# A minibinder on the sheet of a Streptomycetaceae cyclase

The surface covered on this Streptomycetaceae cyclase was mostly β-sheet, with a nonpolar patch bordered by acidic and basic side chains. A 74-residue minibinder lay across it, using two helices and the loop between them. All structures and binding effects described here were predicted by computation, not measured in a laboratory.

Target sequence: MSMVKESVDVAVPLHAAYNQWTLAEEFPRFMEGVDSVSRLDSRHNHWQTSIDGVTREFDTEIVDQEPEELIAWRGMDGEAERKEVVTFRRLDPGHTRVTLAVDLRPAGPGEKAADVRGEVDRRVKGDLRRFKEYVEERARGRGGAG

Starting binder: PRYRLIIRLLSADDPAAAERIRRRIERLGSRLIDLFGDTVDAEDLLEIIVSAAEAIQSNGPGSVTFEFELVPVD

Here is the predicted structure of the unmutated complex.
Amino acid sequence: MSMVKESVDVAVPLHAAYNQWTLAEEFPRFMEGVDSVSRLDSRHNHWQTSIDGVTREFDTEIVDQEPEELIAWRGMDGEAERKEVVTFRRLDPGHTRVTLAVDLRPAGPGEKAADVRGEVDRRVKGDLRRFKEYVEERARGRGGAG
Amino acid sequence: PRYRLIIRLLSADDPAAAERIRRRIERLGSRLIDLFGDTVDAEDLLEIIVSAAEAIQSNGPGSVTFEFELVPVD
Repeated sequence: MSMVKESVDVAVPLHAAYNQWTLAEEFPRFMEGVDSVSRLDSRHNHWQTSIDGVTREFDTEIVDQEPEELIAWRGMDGEAERKEVVTFRRLDPGHTRVTLAVDLRPAGPGEKAADVRGEVDRRVKGDLRRFKEYVEERARGRGGAG
Repeated sequence: PRYRLIIRLLSADDPAAAERIRRRIERLGSRLIDLFGDTVDAEDLLEIIVSAAEAIQSNGPGSVTFEFELVPVD
């Protein structure tokens, strides 16, 4: 297995879930270990991360985007070659299934591939849970502001 | 390795809509194969493609069921 794929169901319309994922600068609000994301241009973002005490900076390129269906991006350098895709499936008018798939980094010296997979899976599950909380709270605030 | 996506229509209530959906899935699948095909094995790549295909089907009109397969090229 060379990839992790996880899903979460969110109580917001399709367009709201999709639009939130187009706002890469807000990724730090729900993604673990992401300190900042800055937009360089329409297809490129600059990331700063701190994961397990290791800080990294890298750029990503959006390589595919289908409105309200998917966004895919990849790293632009060797340390961040990872590719990610998020898909958006309408369940009903007020509920969306968001699926995030992330390829796995190579196992390091003395590290097992299964441990790499487990670490990434935990992080992806956590990020999706935080995304659900974030987007649903924003939807309630908007609806309550009446 | 490079792959070709095989899409087989199993059932549809609107054949014209199903063909439009099949074409969208084929184009998206080709792009996902280009993106992931060198670094992700066929099983995981197919799961990504199926996820995207399900999004396209659920967001579109009608009821349609496809079967998907990745086959190696050369």

The binder's first helix covered the target's Val63, Leu70 and Val85, its loop met the target's N-terminus, and its second helix ran from target Met3 toward Glu69 and Arg90. Each mutant carried one or more swaps in the binder and was compared with the reference, the best design up to that point.

## Asn59Arg

Asn59, in the second helix, hydrogen-bonded to the backbone of target Glu68. The calculation favored the swap, and this mutant became the reference. Arginine lay against target Leu14, Glu68 and Glu69 and formed a salt bridge with Glu69. Its length and positive charge probably suited this acidic edge.

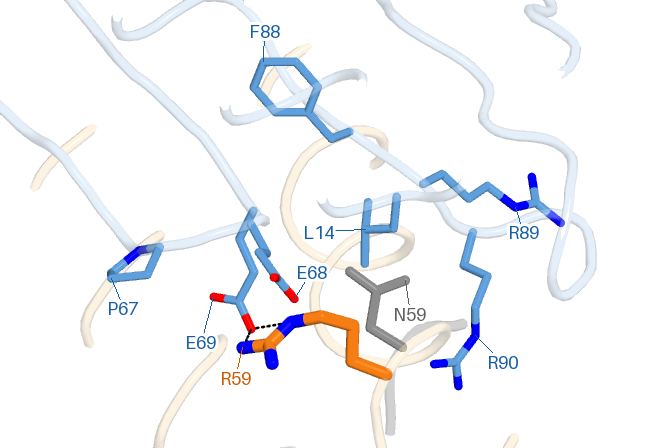
Asn59Arg, with the old side chain in gray, the new in orange, and target residues including Leu14, Glu68 and Glu69 in blue. Throughout, dashed lines are the polar contacts of just the one model drawn; the discussion ignores those that don't recur across predictions.

## Arg24Glu, Val40Gly and Asp41Gln

Arg24, in the first helix, paired with target Glu69; in the loop, Val40 touched target Met3 and the Asp41 backbone bonded to target Ser2. The modelled interface deteriorated sharply. Glu24 brought like charge near Glu69, while Gly40 and Gln41 only grazed the target. Repulsion and lost packing may both have contributed.

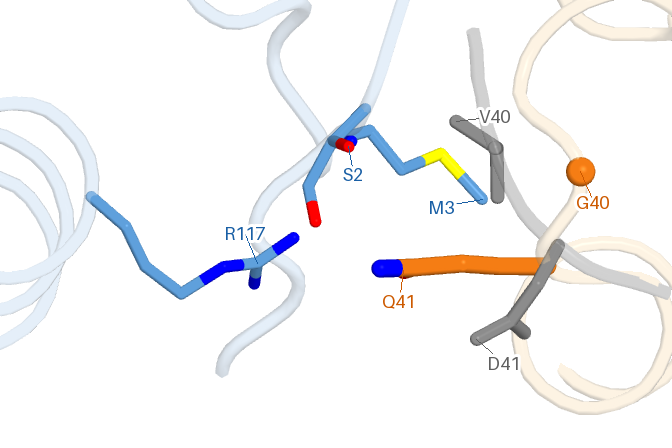
Asp41Gln and Val40Gly near target Ser2, Met3 and Arg117, with the old binder laid onto the new pose.

## Val40Leu, Ser51Ala and Asp74Asn

Val40 rested on target Met3, Ser51 in the second helix brushed target Thr87 and Thr99, and Asp74 had no lasting contact. The modelled interface improved, and all three swaps were kept. Leu40 reached both Met3 and Asp103 of the target, and binder Phe36 and Thr39 also engaged Asp103. Ala51 hardly touched the target, and Asn74 stayed free. Fuller loop packing was a plausible cause, though no swap was isolated.

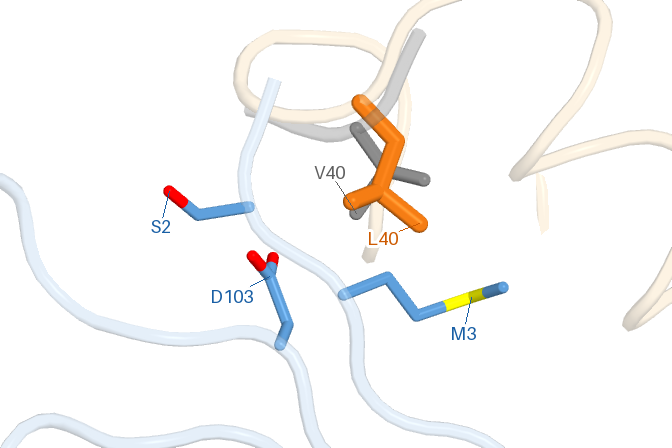
Val40Leu beside target Ser2, Met3 and Asp103.

## Ala55Val

Ala55, in the second helix, sat against target Glu69. Valine was strongly disfavored by the calculation. It added contacts with target Phe88 and Arg89, but binder Glu54 and Ser58 lost their packing against Arg89, and Ser58 its bond to the target's Arg90 backbone. The branched side chain seemed to wedge its neighbors away.

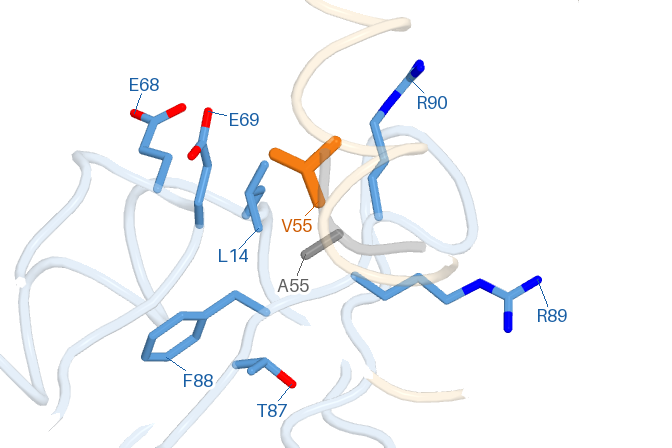
Ala55Val among target Glu69, Phe88, Arg89 and Arg90.

## Ile48Trp, Ala52Gln and Arg59Val

Along the second helix, Ile48 contacted target Met3 and Ala101, Ala52 skimmed target Leu70 and Thr87, and Arg59 paired with target Glu68 and Glu69. The combination was expected to hurt badly. The mutant could not be placed reliably, so crowding and lost charge pairing remained conjectures.

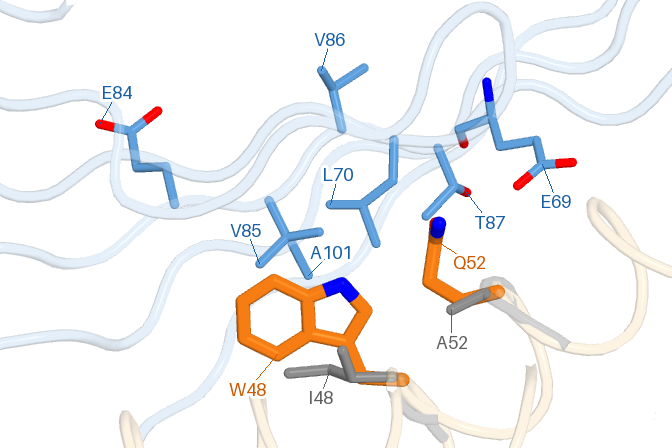
Ile48Trp and Ala52Gln laid onto the reference pose, near target Leu70, Val85, Thr87 and Ala101.

## Ala55Met

Methionine replaced the alanine that touched target Glu69. The calculation heavily disfavored this mutant and found no dependable binding position. As with valine, the site probably lacked room, even for a flexible side chain.

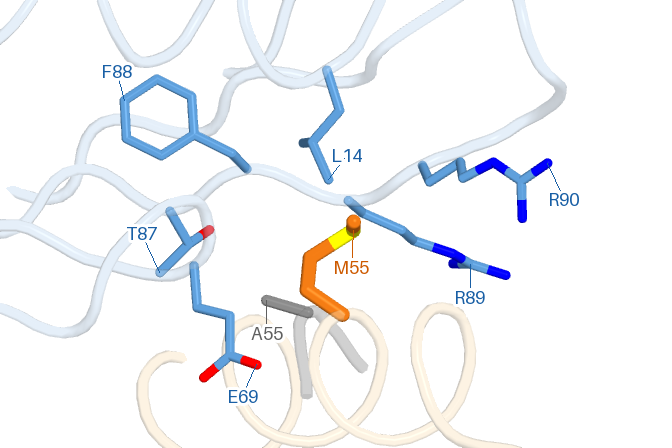
Ala55Met laid onto the reference pose, near target Glu69, Phe88 and Arg89.

## Asp44Glu, Ala52Asp and Arg59Glu

Asp44, early in the second helix, lay against target Met3; Ala52 was near target Leu70 and Thr87, and Arg59 bridged to target Glu68 and Glu69. The modelled interface deteriorated greatly, and no clear arrangement emerged. Added negative charge facing the target's glutamates was one likely cost.

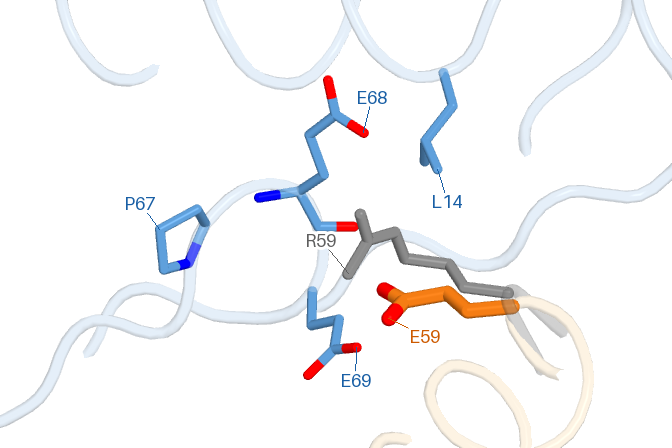
Arg59Glu laid onto the reference pose, beside target Leu14, Glu68 and Glu69.

## Asp44Trp, Ile56Arg and Arg59Glu

Asp44 touched target Met3, while Ile56 and Arg59 both met target Glu69. These swaps were expected to hurt severely. The binder's placement became uncertain; charge reversal at position 59 or poor fit of either larger residue could have been responsible.

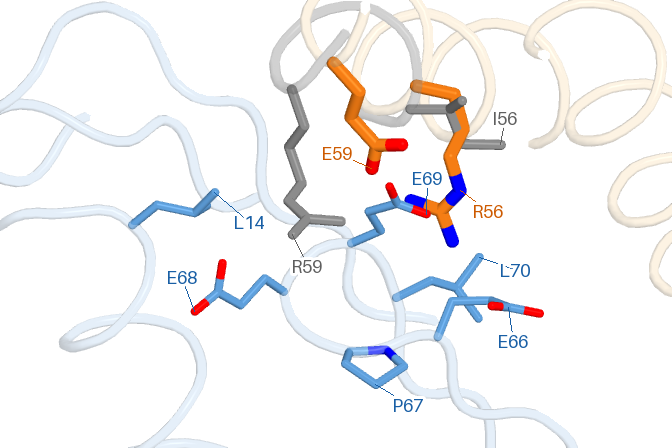
Arg59Glu and Ile56Arg laid onto the reference pose, near target Glu66, Glu68 and Glu69.

## Asp44Thr

Here Asp44, adjoining target Met3, was changed alone. The mutant was strongly disfavored and had no trustworthy bound model. Aspartate often stabilizes the start of a helix, and branched threonine may have fitted less well, but the contacts did not explain so large a loss.

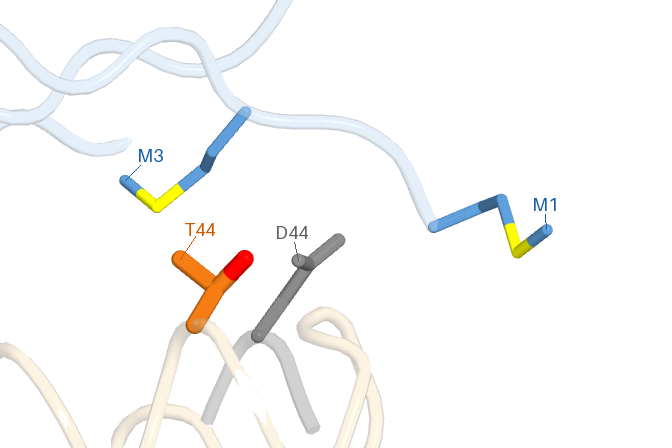
Asp44Thr with target Met1 and Met3.

## Arg31Trp, Glu47Leu and Ile48Thr

Arg31, in the first helix, formed salt bridges with target Asp64 and Glu66. In the second, Glu47 paired with target Lys5 and Ile48 covered target Met3 and Ala101. The modelled interface deteriorated steeply, leaving no settled orientation. Removing complementary charges while shrinking a nonpolar side chain probably loosened both helices' hold.

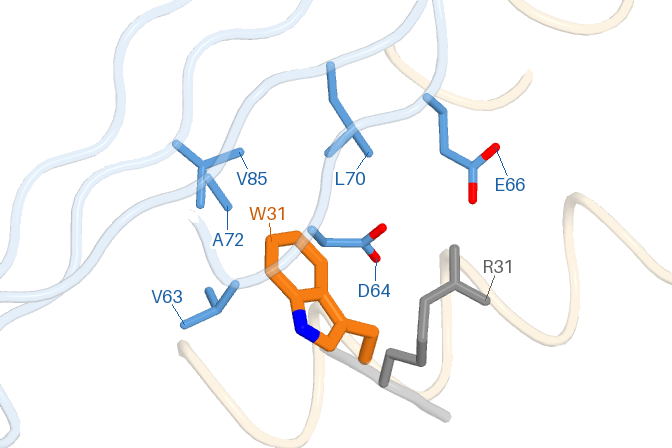
Arg31Trp near target Asp64, Glu66 and Leu70.

## Leu35Phe, Leu40Asn and Asp44Asn

Leu35, in the first helix, touched target Val63 and bonded through its backbone to target Lys83; Leu40 and Asp44 shared target Met3. The calculation disfavored the mutant by a wide margin. Phe35 gained target neighbors including Ala72 and Val85, and both asparagines bonded to the target's N-terminal backbone. However, Leu40's packing disappeared, as did binder Thr39's bond to target Asp103, and these losses perhaps outweighed the gains.

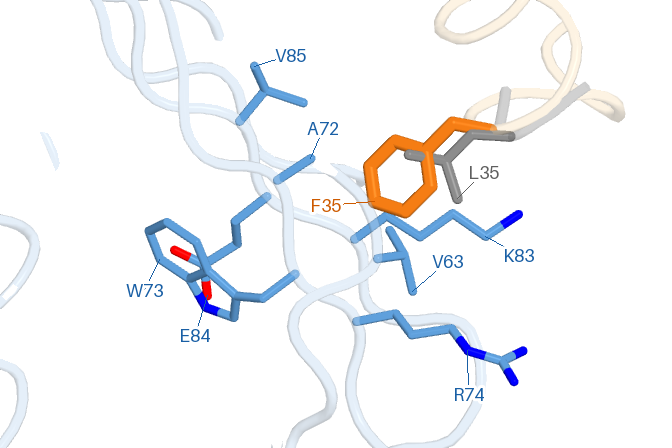
Leu35Phe among target Val63, Ala72, Lys83 and Val85.

## Arg31Lys, Phe36Leu and Ala55Phe

Arg31 paired with target Asp64 and Glu66, Phe36 lay over target Lys83, Val85 and Asp103, and Ala55 met target Glu69. Together the swaps were expected to hurt greatly, and no reliable complex resulted. Bulk at position 55 was a likely cause, given the single swaps there, though the other changes may have contributed.

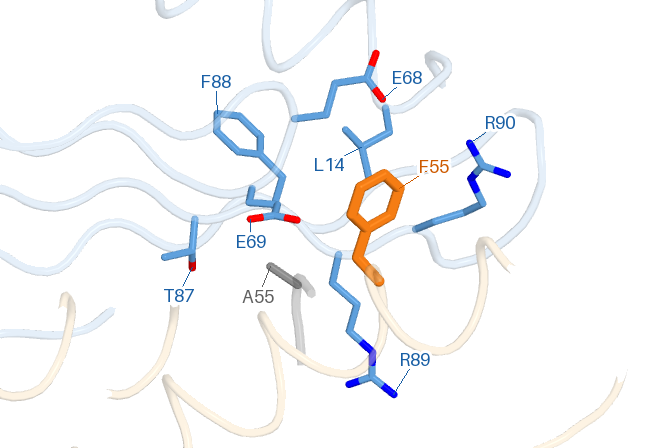
Ala55Phe near target Glu69, Phe88 and Arg89.

## Ala51Asn

Ala51 made only glancing contact with target Thr87. With asparagine, the modelled interface deteriorated sharply. Asn51 hydrogen-bonded to target Thr87 and Thr99, yet binder Phe36, Thr39 and Leu40 all let go of target Asp103. Accommodating the larger polar group apparently shifted the binder at a distant site.

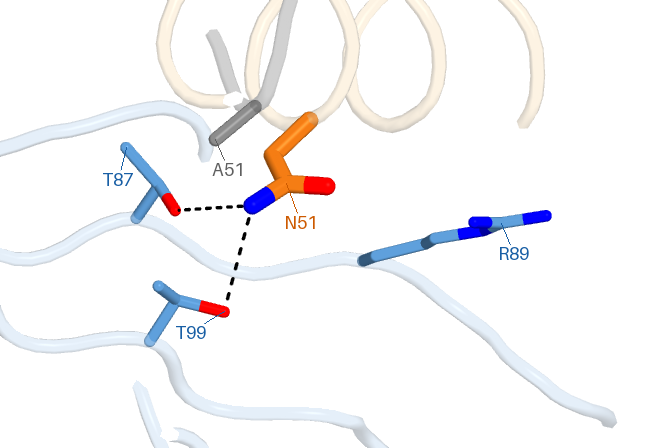
Ala51Asn with target Thr87, Arg89 and Thr99.

## Ala17Glu, Arg24His and Glu26Ala

In the first helix, Ala17 and Glu26 had no persistent target contact, while Arg24 formed salt bridges with target Glu66 and Glu69. This mutant was favored by the calculation and became the reference. His24 hydrogen-bonded to Glu69, and the other two positions stayed off the interface. Trading salt bridges for a hydrogen bond did not explain the gain, and no single swap could be credited.

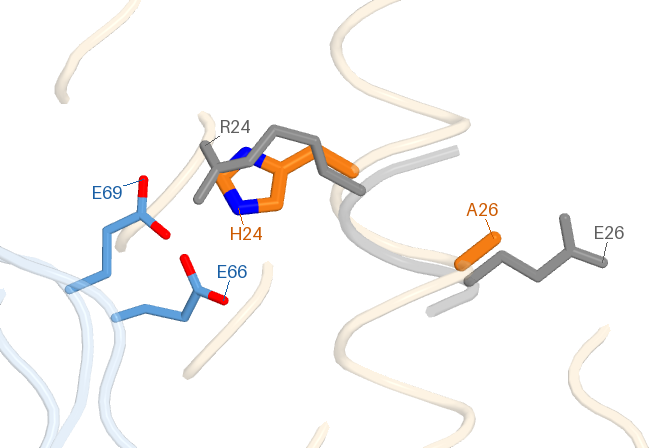
Arg24His and Glu26Ala with target Glu66 and Glu69.

## Ile56Met

Ile56 leaned on target Glu69. The swap was expected to hurt substantially. Methionine kept that contact, but binder Leu32, Ala55 and Ser58 lost packing against target Leu70, Glu69 and Arg89, respectively. Isoleucine's compact, branched shape may have helped seat both helices.

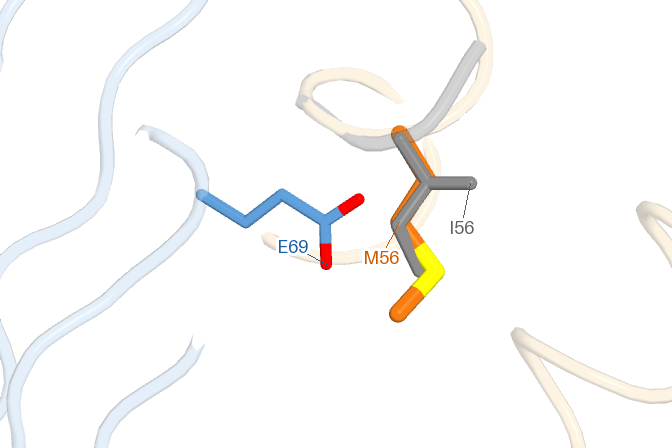
Ile56Met beside target Glu69.

## Leu40Asn, Glu47Asp and Ala55Glu

Leu40 contacted target Met3 and Asp103, Glu47 met target Met3 and Lys5, and Ala55 touched target Glu69. The calculation strongly disfavored the combination. Glu55 gained a salt bridge to target Arg90 and Asp47 kept the one to Lys5, but binder positions 40, 47 and 48 all lost their packing against Met3. New polar bonds seemingly could not repay that loss.

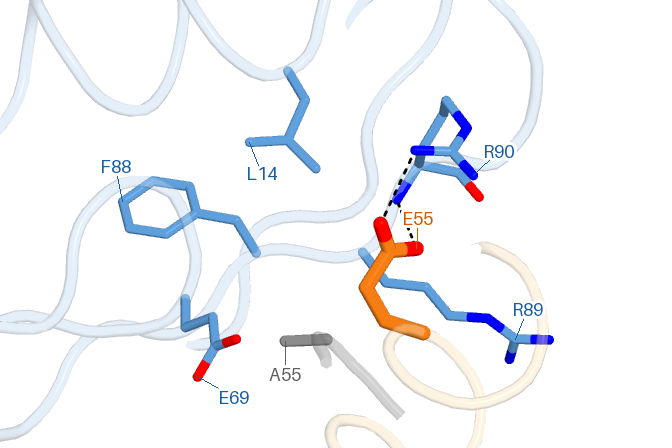
Ala55Glu near target Leu14, Glu69 and Arg90.

## What this surface asks of a binder

The best design combined Ala17Glu, Arg24His, Glu26Ala, Val40Leu, Ser51Ala, Asn59Arg and Asp74Asn. It was strongly favored over the starting binder, and its interface was predicted with confidence.

Final binder: PRYRLIIRLLSADDPAEAERIRRHIARLGSRLIDLFGDTLDAEDLLEIIVAAAEAIQSRGPGSVTFEFELVPVN

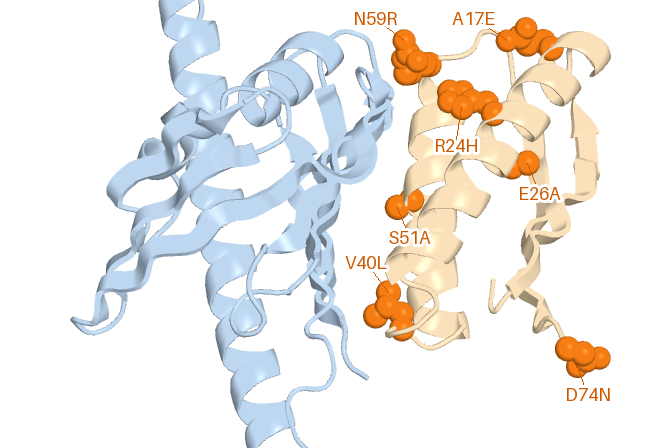
The final complex, with the target in pale blue, the binder in pale orange, and side chains that differ from the start as orange spheres.

The predictions favored nonpolar cover for the sheet: binder Leu28 and Leu32 on target Leu70, Leu35 and Phe36 on target Val63 and Val85, and Leu40 and Ile48 around target Met3. At the rim they favored complementary charges, with Arg31 facing target Asp64 and Glu66, Arg59 facing target Glu68 and Glu69, and Glu47 and Glu54 facing target Lys5 and Arg89. Of these, only Arg59 was supported by an isolated swap. Binder position 24 accommodated arginine or histidine beside target Glu69.

Along the binder's second helix, single swaps pointed to keeping aspartate at 44, small side chains at 51 and 55, and isoleucine at 56. The predictions argued against enlarging either alanine and, less directly, against acids at 24 or 59 and glycine or asparagine at 40. Extra contacts at one position were repeatedly disfavored when they came with lost packing elsewhere.